Our starting design is a nanobody that sits against a DUF1643 domain-containing protein from Flavobacteriaceae, touching it with all three CDR loops. Every structure and change in binding here comes from computation, with nothing measured at the bench.

Here is the target: MKNQLICLPENDQHKRFILAKKGKKNLLVIGLNPSTANEKALDSTSKNINQIALNNGFDGWLLVNLYPQRSSKPVDLDITEDKTLFWQNIHWIKHILDRDQFQIHEAWLCWGDGVDTMGRYYLKQAAGYLYRELKDFKFSYNVIGTTRSGNPCHPSPQSVNCHIGPVDKVKFEKFDFQNYVKSVKLEPEIKLNGLEFK

And here is the nanobody: QVQLQESGGGLVQAGGSLRLSCAASGSGLSDYAMGWYRQAPGKEREFVATISSGGRTDYADSVKGRFTISRDNAKNTVYLQMNSLKPEDTAVYYCAVGAFFGDRDPKYVDYWGQGTQVTVSS

The two are predicted to dock like this:
């Protein structure tokens, strides 16, 4: 029986690469890092993602993140990234999109100011690496607003109420992802031991 | 590169049992779904069973109740226990590895094994 929610990996308390609800019209959603949502239940942020996506014409979505470490608070993310986990995340995202099972044409960027918080430089680098891998898909890139620092607004209830308004009135705006990451210095891809995706 | 090696196929009389194994080379495979497909002569390759990275299973209706899929992540190995075999189970059985097998379509399999023949005599 097909699962309405897809979580990769399942039953892992430490990491999540992908959470998805497959619909007829699907949206790529890129957040900061996963919290508690999994194949069994959405959390408050992913419930907002689902509702905002619906209100903007998408009955399905593929939720990925800049870094796959589960945490309810960005301040608790590792200061130095696990390089294997970091590149596995990038490669899983590219792999799932290459299979074109979701037929995605639009992306919604929503990682918030956490990308610049507390010296986790790998978060902004992840955005740069993701753009490099995703540019050939020719996605339209959207946000629900930008912060004063120029970052895509986060979809949590707290963030939406502070900056945008009621969740049922939130609309996508076009966002220049290429310009956002233009200053990010990218290194050559590091080969992982074991299984890789392109 | 991922390489898949099946074993345990053979000739068995109807009503009998076989256990297929598939060992995968490489590391990091615990995050993948694994499964079995089969192909009878002159037919398309068809879904038999899958097991997700978290152990959730799915079965084709034609084998449900008779076949059991399991995995051992420490050995990177997936198993198919086939009981109450019927002549219509005769096919080449292929091990499969992929991100997930949501709609059972073979085109979404990332890596295939070489196949092992199962023949069930009447």
């Amino acid at each position: 029986m097909k699962n309405q929610l897809i979580c990769l990996p399942e039953n892992d308390q430490h990491k999540r690469f992908i959470l998805a609800k497959k619909g007829k019209k699907n949206l790529l959603v890129i957040g900061l890092n996963p919290s508690t949502a999994n194949e069994k239940a959405l959390d408050s942020t992913s419930k907002n993602i689902n509702q905002i996506a619906l209100n903007n014409g998408f009955d399905g979505w593929l939720l990925v993140n800049l870094y796959p470490q589960r945490s309810s608070k960005p301040v608790d993310l590792d200061i130095t990234e696990d390089k294997t986990l970091f590149w596995q995340n990038i490669h899983w995202i590219k792999h799932i999109l290459d299979r074109d099972q979701f037929q995605i044409h639009e992306a919604w960027l929503c990682w918030g100011d956490g990308v610049d918080t507390m010296g986790r430089y790998y978060l902004k680098q992840a955005a740069g690496y993701l753009y490099r891998e995703l540019k050939d898909f020719k996605f339209s890139y959207n946000v629900i607003g930008t912060t004063r620092s120029g970052n895509p607004c986060h979809p949590s209830p707290q963030s939406v109420n502070c900056h945008i308004g009621p969740v049922d009135k939130v609309k996508f705006e076009k966002f220049d992802f290429q310009n956002y990451v233009k200053s990010v210095k990218l290194e050559p891809e590091i080969k992982l031991n074991g299984l890789e995706f392109k | 590169q991922v390489q898949l090696q099946e074993s345990g196929g053979g000739l068995v009389q109807a009503g009998g049992s076989l256990r297929l194994s598939c060992a995968a080379s490489g590391s990091g495979l615990s995050d993948y779904a694994m499964g079995w497909y089969r192909q009878a002569p002159g037919k398309e390759r068809e879904f038999v069973a899958t097991i997700s990275s978290g152990g959730r299973t799915d079965y084709a209706d034609s084998v449900k109740g008779r076949f059991t899929i399991s995995r051992d992540n420490a050995k990177n190995t997936v198993y198919l226990q086939m009981n109450s075999l019927k002549p219509e189970d005769t096919a080449v059985y292929y091990c499969a590895v992929g991100a997930f097998f949501g709609d059972r379509d073979p085109k979404y399999v990332d890596y295939w094994g070489q196949g092992t023949q199962v023949t069930v005599s009447s």

Numbering is sequential along each chain, with no antibody scheme applied. In CDR1, Asp31 forms a salt bridge with target Lys15, and Tyr32 rests on target Trp92 and Leu195. In CDR2, Ser52, Ser53 and Arg56 converge on target Glu10. CDR3 sets Phe100 against the target's Ile6, Ile96 and Phe102, while its Asp110 meets His95 and Arg99 on a target helix. Each variant is made from the best design so far, the incumbent.

We begin with D31F, Y108T and D110I together, which are expected to reduce affinity. The old residues supply salt bridges to target Lys15 and Arg99, a hydrogen bond to His95 and packing against Gln101. The variant cannot be placed reliably on the target, so while losing those polar bonds is a plausible cost, we cannot blame any one edit.

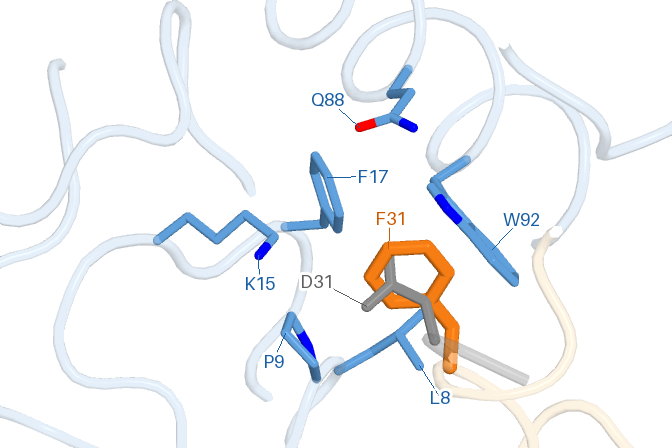
D31F near target Lys15, Phe17 and Trp92, with the old side chain gray, the new one orange and the target's residues blue. Dashes in these pictures mark polar contacts in a single prediction; a bond that most other predictions lack is treated as absent in the text.

Next comes F100Y, and predicted affinity falls. The binder's phenylalanine lies among target Ile6, Ile96 and Phe102, all hydrophobic. Tyrosine adds a hydroxyl that may find no partner there, though we have no dependable pose in which to check.

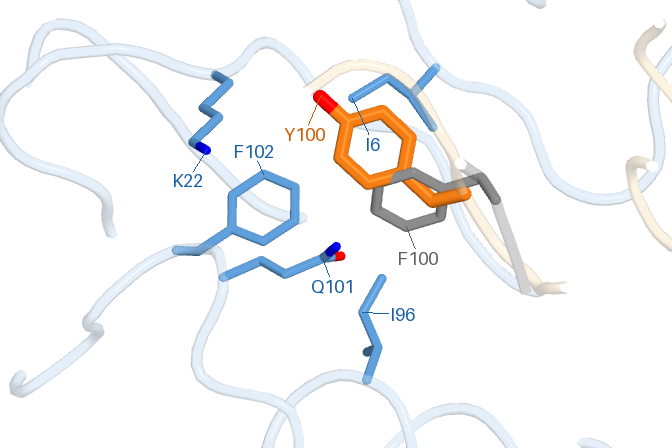
F100Y beside target Ile6, Ile96 and Phe102.

Y108W is also expected to reduce affinity. Binder Tyr108 leans on target Gln101, and with tryptophan the binding geometry becomes uncertain. Perhaps the larger ring is hard to accommodate.

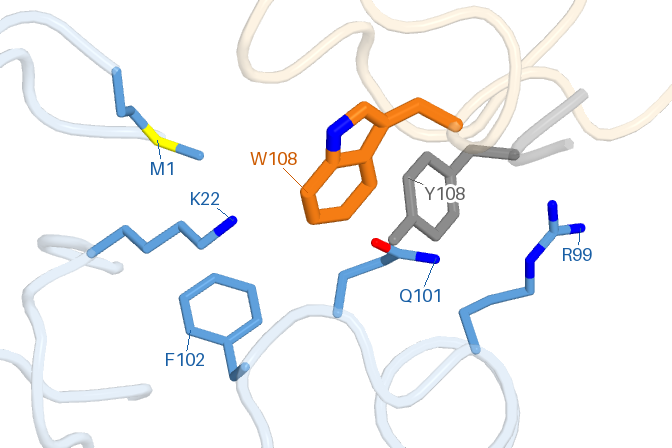
Y108W with target Arg99, Gln101 and Phe102.

At the same position, Y108T alone leaves predicted affinity about where it was. Threonine still lies against target Gln101, and binder Asp103 picks up a salt bridge to target Lys22. So the ring seems dispensable, and suspicion for our first result moves toward the other two edits. The incumbent keeps its tyrosine.

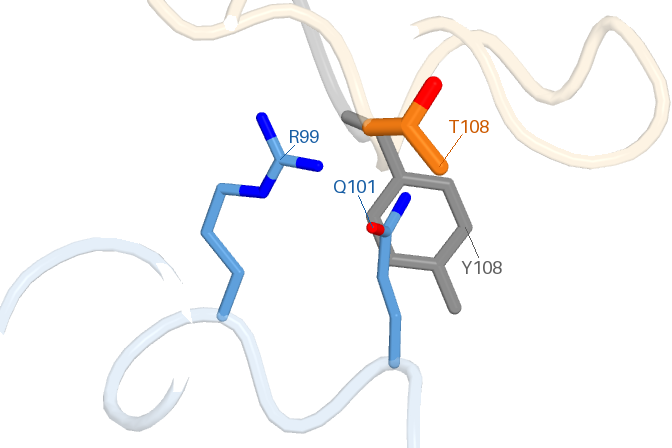
Y108T next to target Arg99 and Gln101.

In CDR2, D58P is expected to reduce affinity. Binder Asp58 has no consistent contact with the target, and the variant yields no trustworthy pose, so contacts don't explain this. Proline restricts the backbone and removes an amide hydrogen, which might disturb the nanobody's own structure.

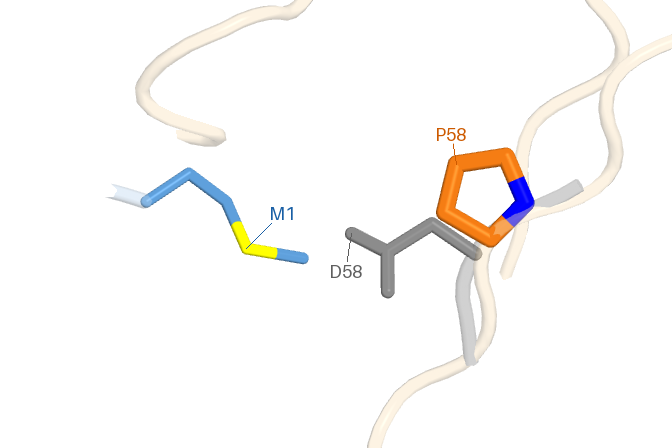
D58P with target Met1.

With D110S, we expect no real change in affinity. Serine keeps the hydrogen bond to target His95 but gives up packing on it, along with the salt bridge to target Arg99. Binder Lys107 also loses its backbone bond to that arginine. A small polar group appears sufficient here, but we stay with aspartate.

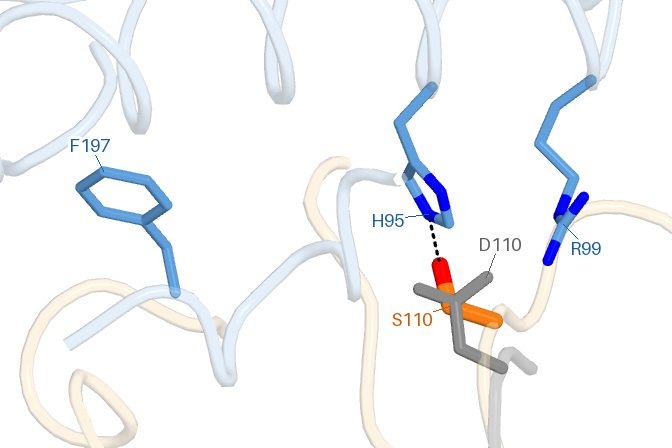
D110S alongside target His95 and Arg99.

Now A99P, in CDR3, which is expected to enhance affinity. Alanine touches only target Trp92, whereas proline reaches Trp92, Ile96 and Arg99, along one face of the helix. Binder Ser52 gains packing on target Glu10, and binder Asp103 a hydrogen bond to target Gln101, although the backbone bonds from binder Lys107 and Val109 to target Arg99 go. The proline ring probably covers the helix better, and may also stiffen the loop. This variant becomes the incumbent.

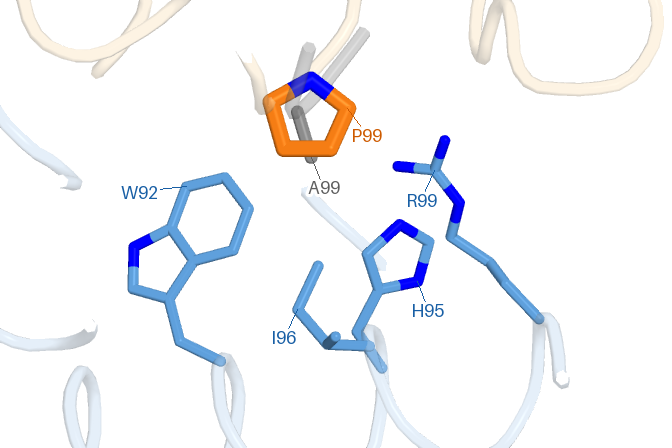
A99P against target Trp92, Ile96 and Arg99.

Two residues along, F101W lowers predicted affinity. The phenylalanine only grazes target Glu10, and tryptophan finds no lasting partner. The nanobody shifts, its Tyr111 gaining a hydrogen bond to the backbone of target Phe197 while its Phe100 loses target Phe102. Extra bulk here may unsettle the neighbouring hydrophobic contact.

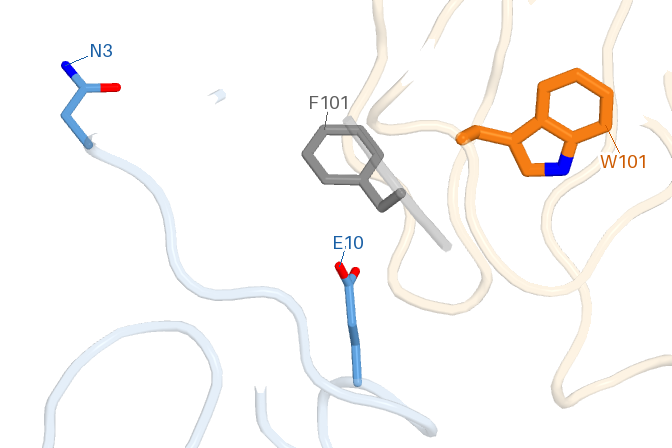
F101W with target Asn3 and Glu10.

For F100I, the expectation is again reduced affinity. In the incumbent, the ring contacts target Ile6, Ile18, Ile96 and Phe102; isoleucine keeps just Ile6 and Ile96. Binder Asp31 also loses its salt bridge to target Lys15 and its closeness to target Asp12. Taken with the tyrosine result, this suggests a site suited to a broad, wholly nonpolar ring.

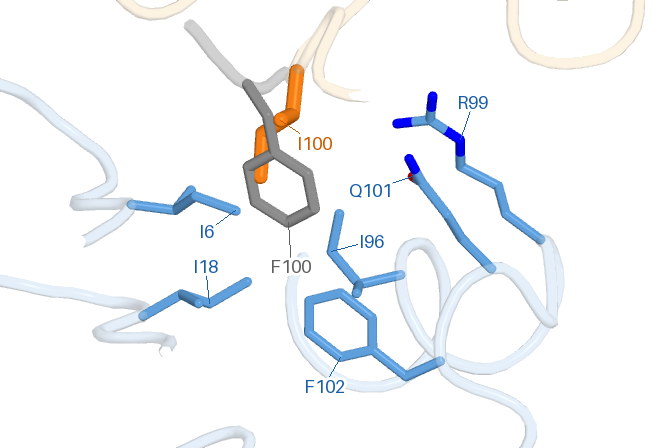
F100I among target Ile6, Ile18, Ile96 and Phe102.

Over in CDR1, S27G makes little difference to predicted affinity. Serine has no regular partner, and glycine merely brushes target Gly194. Binder Pro99 adds a contact with target Leu8, but the incumbent stands.

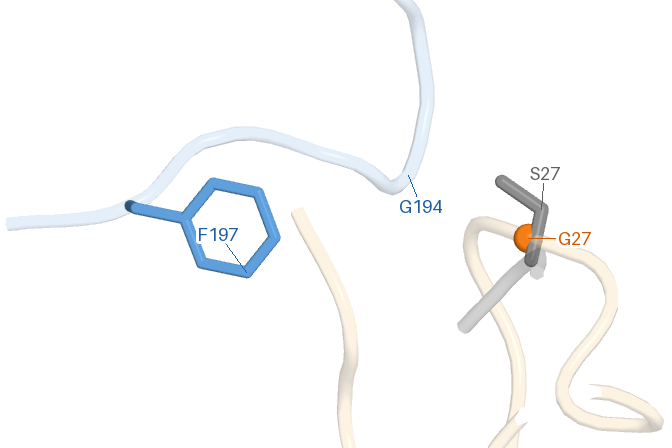
S27G near target Gly194 and Phe197.

D58E is likewise expected to leave affinity much the same. The longer acid trades a glancing contact with target Met1 for one with Gln4, and binder Pro99 again reaches target Leu8. This looks like the rim of the interface, and the edit is not kept.

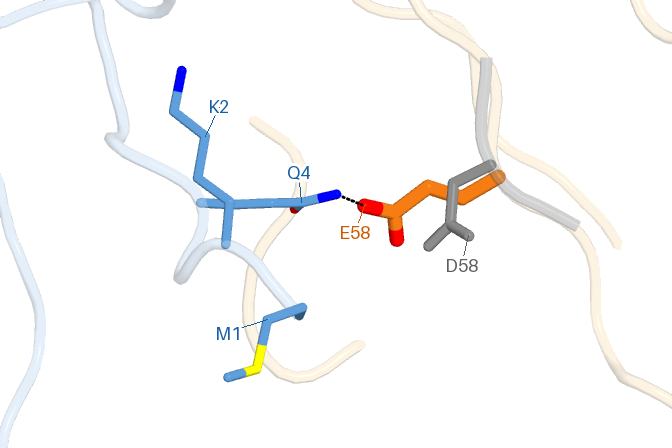
D58E beside target Met1, Lys2 and Gln4.

Then we have D31M, and predicted affinity rises. Aspartate touches target Pro9 and pairs with Lys15, but it also sits near the like charge of target Asp12. Methionine settles against the target's Leu8, Pro9, Phe17 and Trp92. Around target Glu10, binder Gly54 gains a backbone hydrogen bond as Ser52 loses its packing and Ser53 its hydrogen bond. Binder Asp103 also pairs with target Lys22. Filling a hydrophobic patch and relieving a repulsion apparently outweigh the lost salt bridge. D31M joins A99P in the incumbent.

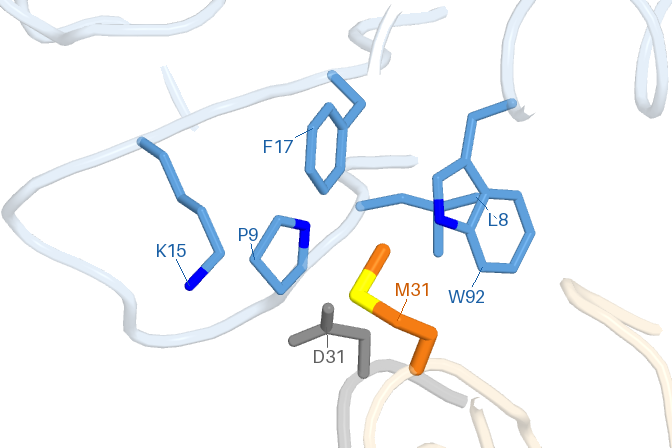
D31M with target Leu8, Pro9, Lys15, Phe17 and Trp92.

S53W, G98S and F101P arrive together and are expected to enhance affinity. Where serine hardly reaches target Glu10, tryptophan lies against it and makes a backbone hydrogen bond to it. Binder positions 98 and 101 hold no persistent target contact before or after. Between them, Phe100 gains target Ala20 and exchanges packing on target Gln101 for a backbone hydrogen bond. The benefit could come from the tryptophan, a reshaped CDR3 or both, and all three edits go forward.

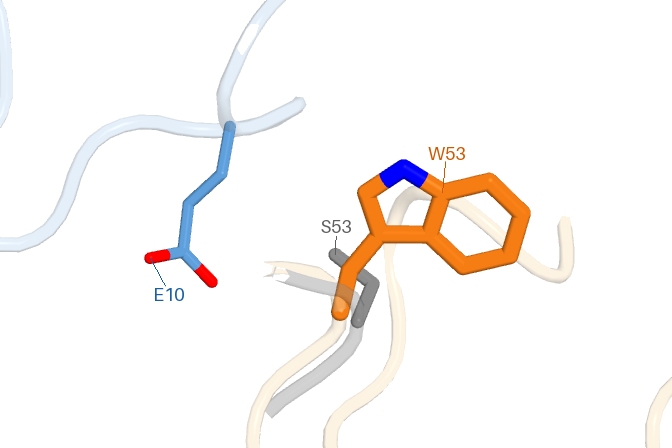
S53W next to target Glu10.

Next door, G54Q is expected to reduce affinity. Glutamine preserves the backbone bond to target Glu10 and adds packing on Glu10 and Asn11, so the contacts don't account for the loss. Possibly the loop needs a backbone shape that glycine adopts more easily.

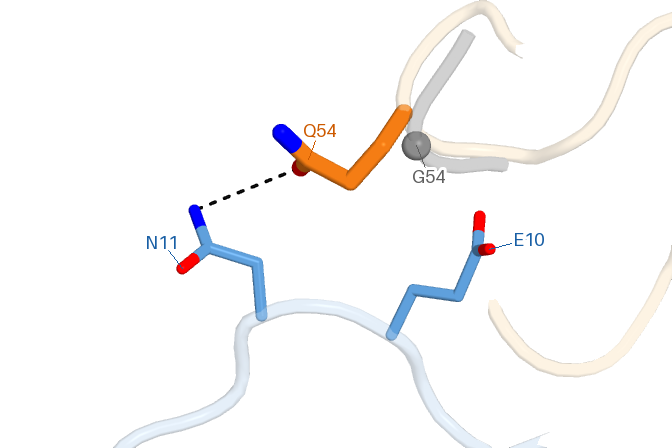
G54Q alongside target Glu10 and Asn11.

Back in CDR1, S27A leaves predicted affinity essentially level. Serine skims target Gly194, while alanine rests on target Phe197. As with glycine, the position seems indifferent to which small residue it carries, and serine stays.

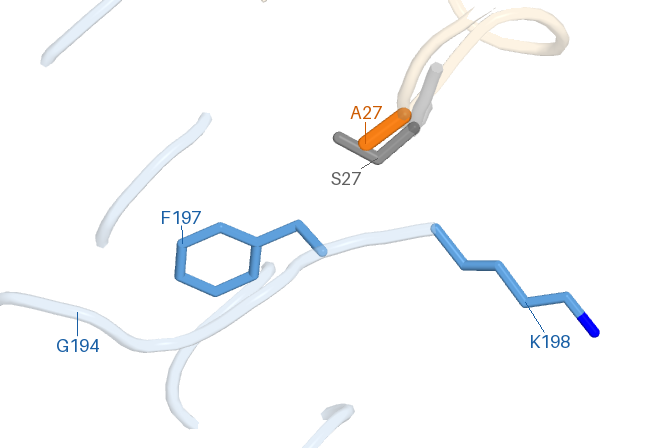
S27A near target Gly194, Phe197 and Lys198.

M31F is expected to reduce affinity sharply. Phenylalanine retains target Pro9 and Phe17 and adds Lys15, but lets go of Leu8 and Trp92. Although binder Pro99 picks up target Trp92, binder Trp53 loses its hold on target Glu10, and binder Phe100 loses target Ala20. A flexible chain can probably follow this surface in a way that a rigid ring cannot.

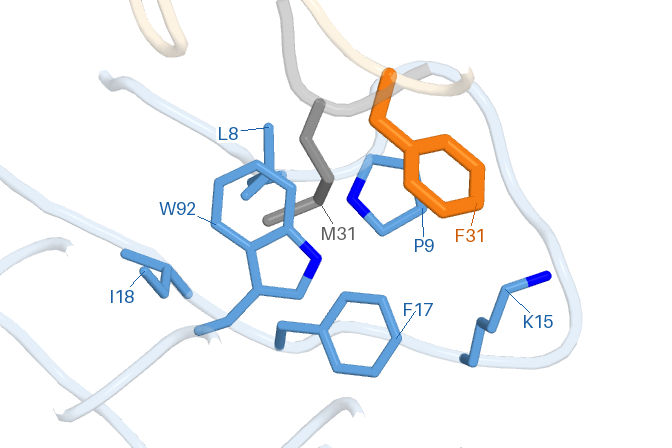
M31F among target Leu8, Pro9, Lys15, Phe17 and Trp92.

Combining G28K, M31P and P99V brings a large drop in predicted affinity. Lysine reaches target Glu196, where glycine only brushed Trp92. Proline keeps none of methionine's hydrophobic contacts, and valine meets target Trp92 and His95 in place of Ile96. The nanobody moves, gaining CDR3 contacts with target Ile6, Ile18 and Arg99, but its Tyr32 leaves target Trp92 and its Trp53 leaves target Glu10. Losing the methionine may well contribute, though the edits cannot be separated.

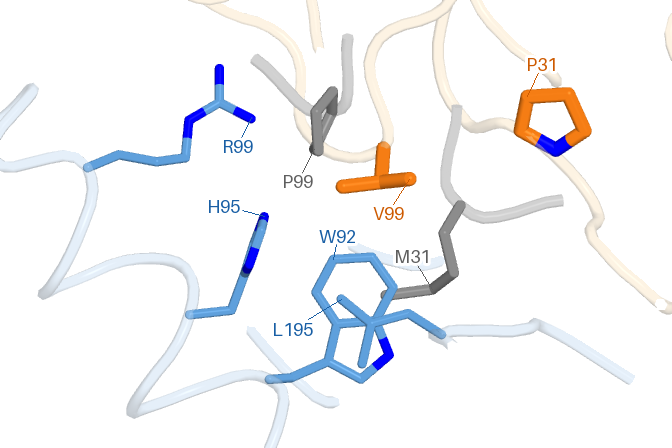
P99V and M31P, with the old binder laid onto the new pose, near target Trp92, His95, Arg99 and Leu195.

D110G is expected to reduce affinity greatly. Aspartate hydrogen-bonds to target His95 and pairs with Arg99; glycine retains only a faint touch on the arginine, and binder Trp53 stops packing against target Glu10. Recall that serine kept the histidine bond and was tolerated, albeit in the starting design. That points to the hydrogen bond, or to glycine's added flexibility, more than to charge alone.

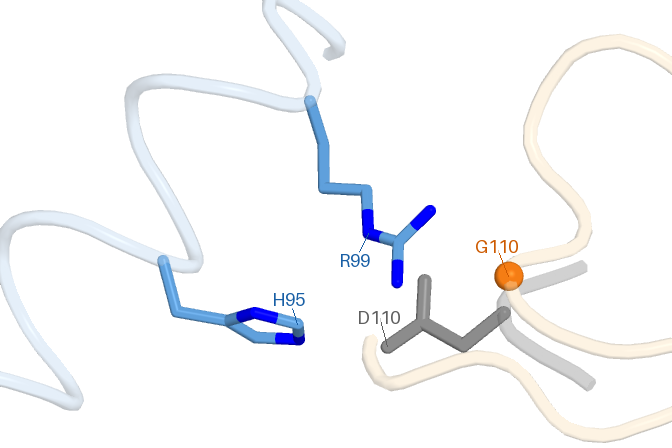
D110G with target His95 and Arg99.

The best design overall therefore carries D31M, S53W, G98S, A99P and F101P. Its interface is modelled with confidence, and together these edits are expected to enhance affinity greatly over the start.

Here is its sequence: QVQLQESGGGLVQAGGSLRLSCAASGSGLSMYAMGWYRQAPGKEREFVATISWGGRTDYADSVKGRFTISRDNAKNTVYLQMNSLKPEDTAVYYCAVSPFPGDRDPKYVDYWGQGTQVTVSS

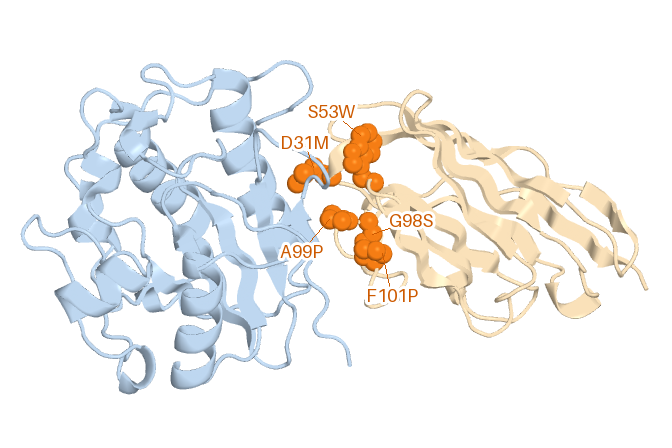
The whole final complex, with the target pale blue, the binder pale orange and the side chains that differ from the start as orange spheres.

So what does this target want from a binder? The predictions favor well-fitted nonpolar side chains at two patches. One takes a flexible methionine at binder position 31, against target Leu8, Pro9, Phe17 and Trp92, with binder Tyr32 alongside. The other takes phenylalanine at 100, against target Ile6, Leu8, Ala20, Ile96 and Phe102, with proline at 99 on the helix.

Around these, they favor a CDR2 that surrounds target Glu10 with Ser52, Trp53, Gly54 and Arg56, remembering that the tryptophan was only tried together with binder Ser98 and Pro101. They also favor a side chain at binder position 110 that can hydrogen-bond to target His95. Binder positions 27 and 58 tolerate conservative edits, and 108 accepts threonine. What the predictions advise against in the binder is phenylalanine at 31, tyrosine or isoleucine at 100, tryptophan at 101 or 108, glutamine at 54, proline at 58 and glycine at 110.